Design review of an antibody Fv against a DUF1330 protein

The starting design was an antibody Fv set against two helices, and the loops beside them, of a DUF1330 domain-containing protein from Alphaproteobacteria.

Starting design: VH: QVQLQESGPGLVKPSETLSLTCTVSGFSVSKGYWHWVRQAPGKGLEWLGVIWDEGKTNYNTPFTSRLTISVDTSKNQFSLKLSSVTAADTAVYYCAREVILAFLHWGQGTLVTVSS VL: EIVLTQSPDFQSVTPKEKVTITCRASQSVGIFLHWYQQKPDQSPKLLIKHASTLLSGIPSRFSGSGSGTDFTLTINSLEAEDAATYYCQQGFSLPVTFGQGTKLEIK

Target: MAAYLVATVTITDPAPFAEYARGIAGLAERFGGEAVVKGIVTDFVEGSGDPQERVVVTRFPDMASARGYLDSPEYGAAKAHREGAATATIRLIDAPA

The predicted pose of the binder on its target:
């Protein structure tokens, strides 16, 4: 079993968001994370959402590694830059690798 | 197979700069997390700092003013400079590679003695 | 800074006995607690990573357990070659820290 971190993000202020992105660069990999999807939504086939909505899916070896990443002091420091600069929904999924 | 090997002078005079190099084989130094750890004679392990992404560093608090860690991708090496050394800096110095927060690979260690 | 406190500091042990070494972290490190063996004049050797994962080539008499703040290294049937100093380590929160070490000697 692996853990998938699924983030859906809409950026509202690019400059502080870039600080967040810089702060987390390489951090998920330190906890064994590997990005498997990274992109801006091209088309809402059914339903609705923000036209600039971004989806990132990161696979971790296990749930403990994914939670370790999210609970790390470095993640917390970077996350502060995201406040007021983006809206985000972040989910953890326990699934087959 | 990943291997790390420390090299540098074994004797350094007080107030001078201690300079060591870790040569990496079997893995690119431009990827991964590269650490320096030291051990004074008869004492425990002391973490000095880490370098990753070809230049990002974090140094242990007591060393922030004296320590520089750098990488040379052309030689597949990373290096330690510790300035203004005293007898308290006499130790075996290890380089180590972190894999998911654990130190999987270690160099053999090199003793550096700080003495007049 | 996360302080790691090992217990005991020193233990003299008879071969074939079970040895238990503990490591307590001042703050949670999740599963990211690692155990090393160091023999005289050698570099540390990683035995167990991520609390309980035994490294390839390490004898099965070694095991680890715990999560959060309390961790245990167990040697189920001590052999003479296990005389060494043992360290726990965390890198979950920088700076990286080590326990003070536990020296095992053979009676």
């Amino acid at each position: 079993m692996a853990a998938y971190l699924v983030a859906t993000v809409t950026i509202t202020d690019p400059a502080p968001f870039a600080e967040y992105a810089r702060g987390i660069a390489g951090l998920a990999e330190r906890f064994g994370g590997e990005a498997v999807v990274k992109g801006i939504v091209t088309d809402f086939v059914e339903g609705s959402g923000d036209p600039q909505e971004r989806v990132v899916v990161t696979r971790f070896p296990d749930m403990a590694s994914a939670r370790g990443y999210l609970d790390s002091p470095e993640y917390g420091a970077a996350k502060a830059h995201r406040e007021g600069a983006a809206t985000a929904t972040i989910r953890l999924i326990d699934a087959p690798a | 197979q990943v291997q790390l090997q420390e090299s540098g002078p074994g004797l350094v005079k007080p107030s001078e700069t201690l300079s060591l190099t870790c040569t990496v084989s079997g893995f690119s130094v431009s990827k991964g997390y590269w650490h320096w750890v030291r051990q004074a004679p008869g004492k425990g392990l002391e973490w000095l700092g880490v370098i990753w992404d070809e230049g990002k560093t974090n140094y242990n608090t007591p060393f922030t003013s004296r320590l520089t860690i750098s990488v040379d991708t052309s030689k597949n090496q990373f290096s330690l400079k510790l300035s203004s050394v005293t007898a308290a800096d006499t130790a075996v110095y290890y380089c180590a590679r972190e894999v998911i927060l654990a130190f999987l690979h270690w160099g053999q260690g090199t003793l550096v003695t700080v003495s007049s | 800074e996360i302080v790691l406190t090992q217990s005991p500091d020193f233990q003299s042990v008879t071969p074939k006995e079970k040895v238990t070494i503990t490591c307590r972290a001042s703050q949670s490190v999740g599963i990211f607690l690692h155990w090393y063996q160091q023999k005289p004049d050698q570099s540390p050797k990683l035995l167990i990573k991520h609390a309980s994962t035994l490294l390839s080539g390490i004898p099965s008499r070694f095991s680890g357990s715990g999560s959060g703040t309390d961790f245990t290294l167990t040697i189920n049937s001590l052999e003479a070659e296990d005389a060494a100093t043992y360290y726990c380590q965390q890198g979950f929160s920088l700076p990286v820290t080590f326990g003070q070490g536990t020296k095992l000697e053979i009676k």

All structures and changes in binding were computed, not measured. H: and L: mark the binder's heavy and light chains, each numbered sequentially, and target residues carry no prefix.

R30 formed a salt bridge with H:E98, hydrogen-bonded to the L:G91 backbone, and lay against H:L101 and H:Y33, which also hydrogen-bonded to the G26 backbone. H:I100, H:L101, L:F32 and L:F92 gathered around F31. The light chain also reached the stretch from A64 to P73. Each mutant was built on and compared with the incumbent, the best design so far.

With H:I100W and L:I31L, binding was expected to decrease relative to the start. H:I100 had rested against F31 and G32, and L:I31 against A64, but the mutant could not be placed reliably. Tryptophan may have been too bulky, though the swaps were not separated.

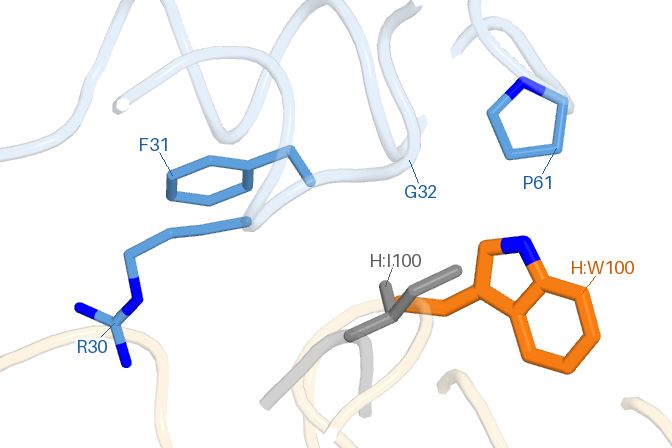
H:I100W near R30, F31, G32 and P61, with the old side chain gray, the new one orange and target residues blue. Here and below, any dashes link polar atoms that lie close in one sampled model; a bond that most other predictions lack is treated as absent in the text.

As for H:Y33F, the Fv ended up with far better predicted binding. Removing the hydroxyl from this CDR-H1 residue cost the hydrogen bond to G26, but the ring kept R30 and added E29. Elsewhere, L:F32 reached G68, L:F92 reached P73 and L:L94 met R30, while H:E98 kept its salt bridge but lost its packing with R30. A nonpolar ring apparently let the whole Fv settle differently. This mutant became the incumbent.

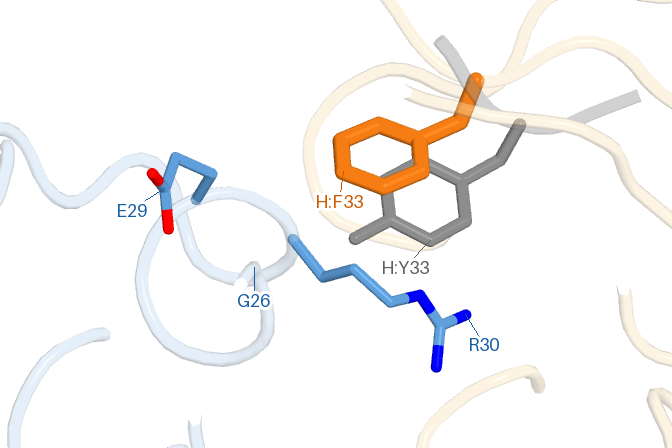
H:Y33F beside G26, E29 and R30.

The computed effect of H:W52F with L:G30S was favorable for binding. In CDR-H2, tryptophan had only grazed G26, whereas the smaller phenylalanine sat against it. Neither residue at L:30 held a steady target contact, so the heavy-chain swap seemed the likelier cause, although it was not isolated. Both were carried forward.

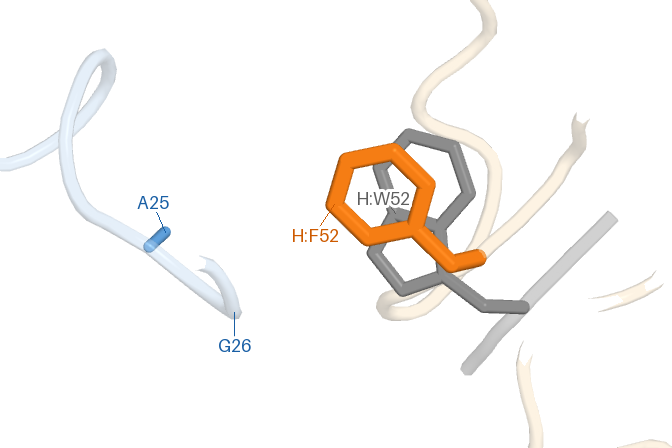
H:W52F beside A25 and G26.

Against the new incumbent, L:I31K ranked far lower for predicted binding. The CDR-L1 isoleucine had touched A64, and with lysine no dependable pose emerged. An alanine methyl group offers nothing to offset a partly buried charge, which may explain the loss.

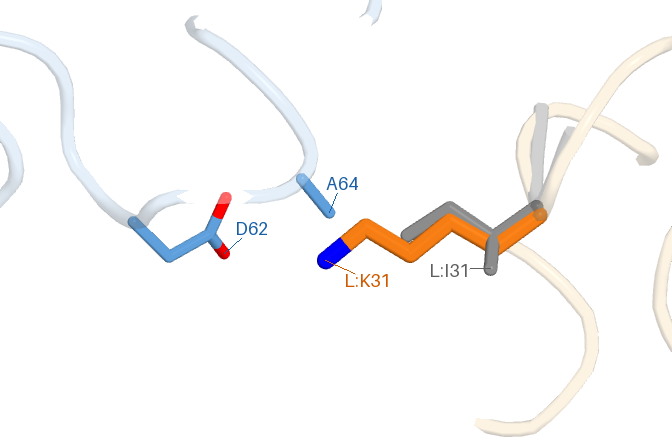
L:I31K laid onto the incumbent's pose, near D62 and A64.

The reversion H:F33Y probably left the Fv binding far less tightly, according to the prediction. The hydrogen bond to G26 returned and the E29 contact disappeared. This reinforced the inference that the hydroxyl cost more, in desolvation or positioning, than its bond repaid.

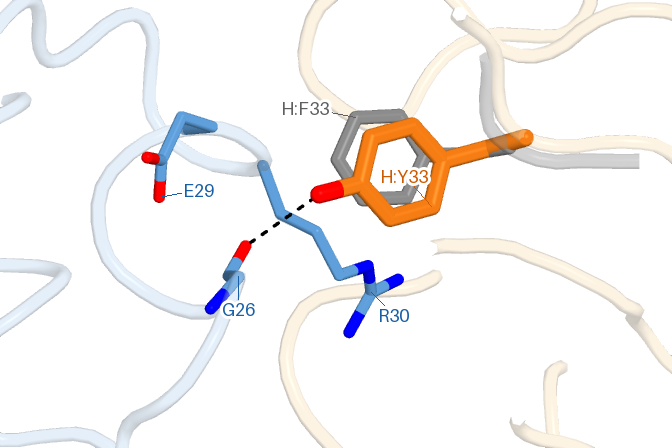
H:F33Y beside G26, E29 and R30.

With H:F33L, binding was expected to stay about level with the incumbent. Leucine kept R30 and lost E29, while H:F52 gained contact with R30 and H:L101 formed a backbone-to-backbone hydrogen bond with it. Those gains may have compensated, and an aromatic ring appeared dispensable here. The incumbent kept phenylalanine.

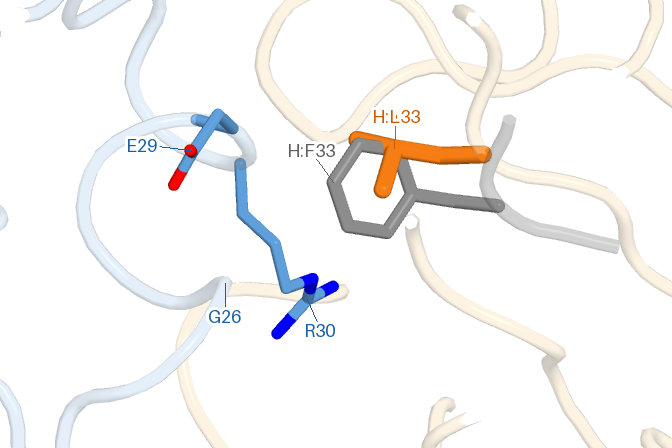
H:F33L beside G26, E29 and R30.

As for H:D53Y with H:L101E, modelled binding ended up far worse. H:D53 had only brushed G26, whereas H:L101 in CDR-H3 had covered R30 and F31. The mutant had no trustworthy pose. A carboxylate beside the F31 ring was a plausible liability, even with arginine nearby, but the added tyrosine could also have contributed.

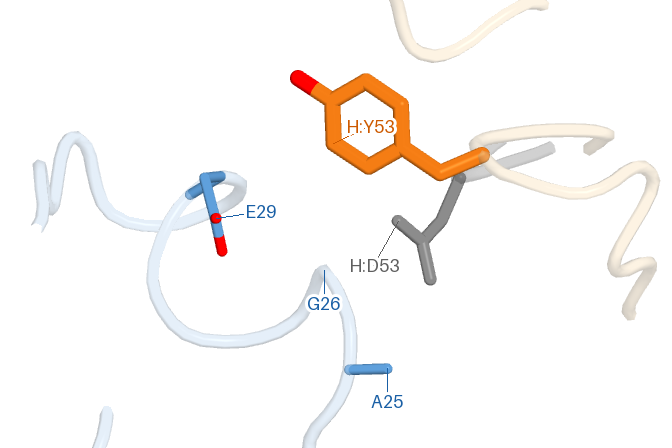
H:D53Y laid onto the incumbent's pose, near A25, G26 and E29.

For L:G91T, the predicted effect on binding was unfavorable. This CDR-L3 position kept its backbone hydrogen bond to R30, and H:L101 gained one, but H:I100 lost contact with F31. Adding a branched side chain where there had been none may have disturbed the neighboring hydrophobic fit.

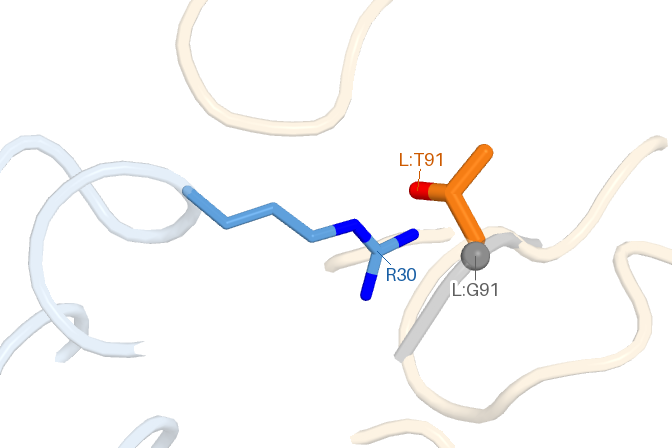
L:G91T beside R30.

Benchmarked against the incumbent, L:F32D with L:S93Y ranked far lower for computed binding. L:F32 had leaned on F31 and L:S93 on P73, and the mutant could not be positioned with confidence. Trading an aromatic partner of F31 for a short acid looked costly, though crowding by tyrosine near P73 could not be excluded.

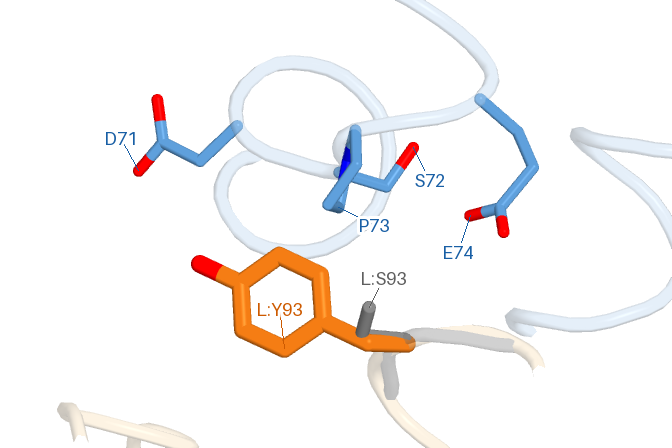
L:S93Y laid onto the incumbent's pose, near D71, S72, P73 and E74.

L:F92N was predicted to leave the Fv holding the target far less tightly. This CDR-L3 ring had spanned F31, G68, D71, S72 and P73, joining both parts of the site. Asparagine gave no reliable pose, presumably because a small polar amide could not cover that surface.

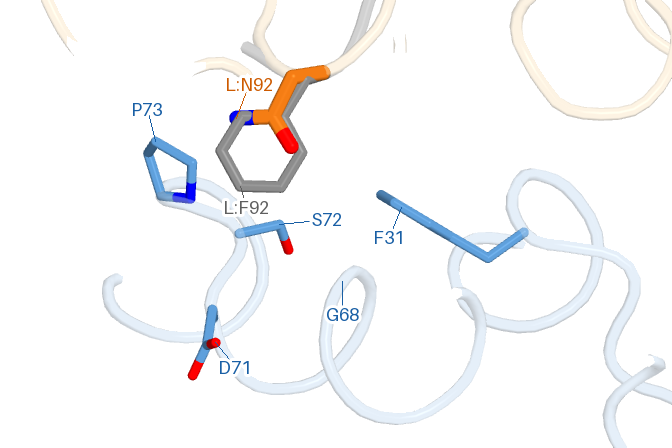
L:F92N laid onto the incumbent's pose, near F31, G68, D71, S72 and P73.

Once H:I100F was introduced, binding was expected to fall steeply. Isoleucine had fitted against F31 and G32, while phenylalanine yielded no convincing placement. Together with the earlier tryptophan mutant, this suggested that the spot suited a compact aliphatic group and that hydrophobicity alone was insufficient.

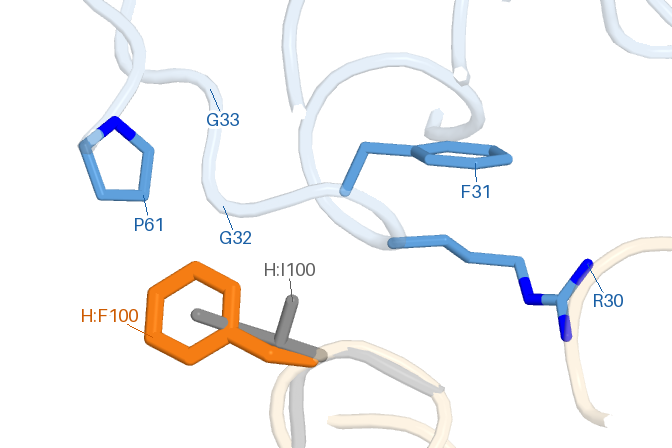
H:I100F laid onto the incumbent's pose, near R30, F31, G32, G33 and P61.

With H:F52Y and H:E98N, the Fv ended up far worse in predicted binding. H:F52 had lain on G26 and H:E98 had paired with R30, but the mutant's pose was uncertain. Neutral asparagine cannot form that salt bridge, which offered a likely explanation, although the new hydroxyl may have shared the blame.

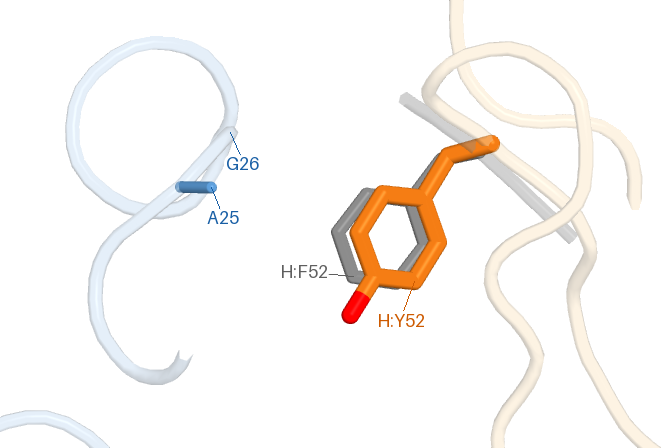
H:F52Y laid onto the incumbent's pose, near A25 and G26.

The modelled effect of H:F33H was unfavorable for binding. Histidine retained both E29 and R30, and H:F52 gained R30, so the contacts did not explain the decline. Polarity might have, since phenylalanine and leucine both fared better here than histidine or tyrosine.

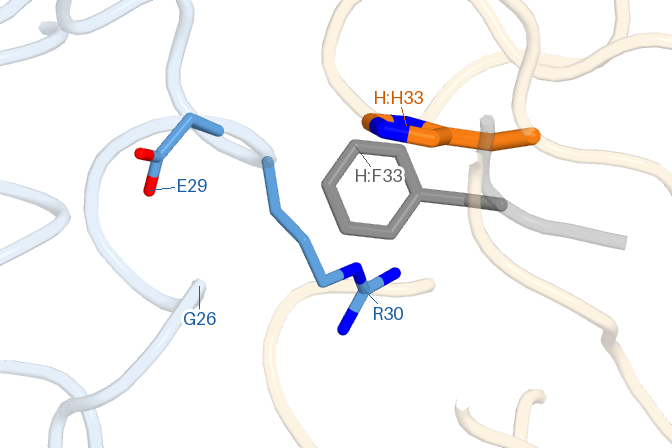
H:F33H beside G26, E29 and R30.

Compared with the incumbent, L:S93I with L:L94N ranked lower for predicted binding. Isoleucine preserved the P73 contact. L:L94 had touched R30 and E74 and hydrogen-bonded to E74 through its backbone, but asparagine merely skimmed E74, and the bond from L:G91 to R30 vanished. These losses pointed toward L:L94N without isolating it.

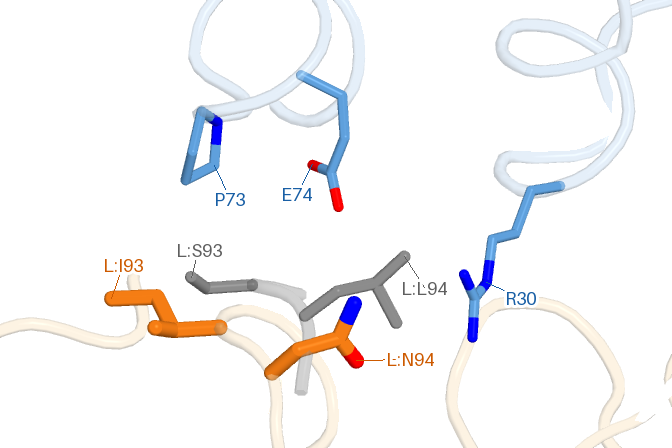
L:L94N and L:S93I beside R30, P73 and E74.

H:F52V with L:L94E probably left binding far weaker, as computed. Valine made no steady contact where phenylalanine had met G26. Glutamate gained a salt bridge to R30 but sat close to the like-charged E74. Although H:E98 regained packing with R30, H:F33 lost E29 and L:G91 lost its hydrogen bond. Repulsion and lost contacts plausibly outweighed the new ion pair, with each swap's share unknown.

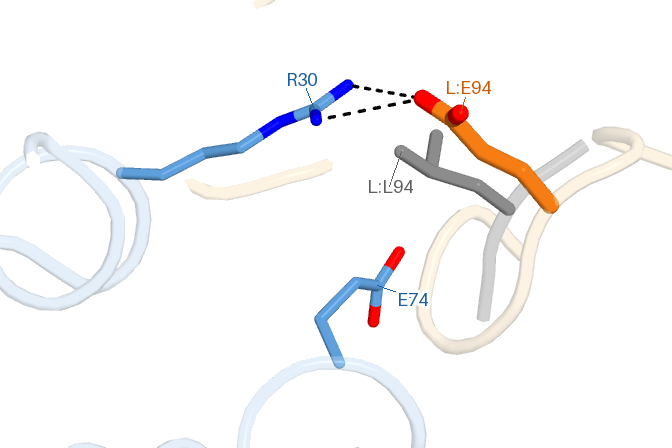
L:L94E beside R30 and E74.

The best design overall carried H:Y33F, H:W52F and L:G30S. Its predicted binding was far better than the start's, and its interface was modelled with moderate confidence.

Final design: VH: QVQLQESGPGLVKPSETLSLTCTVSGFSVSKGFWHWVRQAPGKGLEWLGVIFDEGKTNYNTPFTSRLTISVDTSKNQFSLKLSSVTAADTAVYYCAREVILAFLHWGQGTLVTVSS VL: EIVLTQSPDFQSVTPKEKVTITCRASQSVSIFLHWYQQKPDQSPKLLIKHASTLLSGIPSRFSGSGSGTDFTLTINSLEAEDAATYYCQQGFSLPVTFGQGTKLEIK

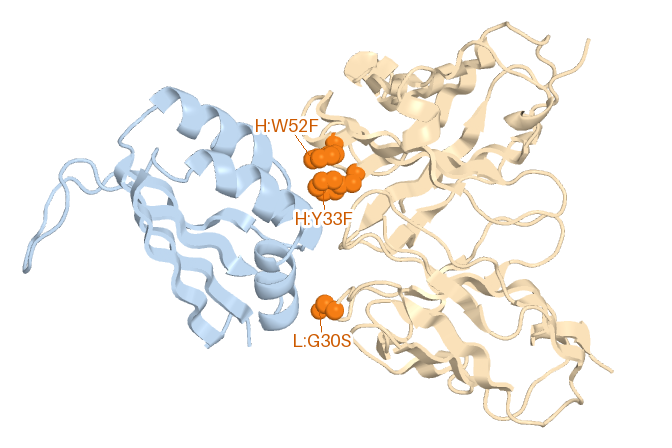
The final complex, with the target pale blue, the binder pale orange and side chains changed from the start as orange spheres.

The predictions favored a largely nonpolar surround for R30 and F31, with R30 secured by the H:E98 salt bridge and the backbone of a glycine at L:91. Single swaps supported phenylalanine or leucine at H:33, isoleucine at H:100 and L:31, and a broad ring at L:92. Paired swaps, less decisively, supported phenylalanine at H:52 and L:32, leucine at H:101 and L:94, and keeping the acid at H:98. The predictions argued against polar groups at H:33 or L:92, aromatic bulk at H:100 and lysine facing A64, and more tentatively against new acids beside F31 or E74.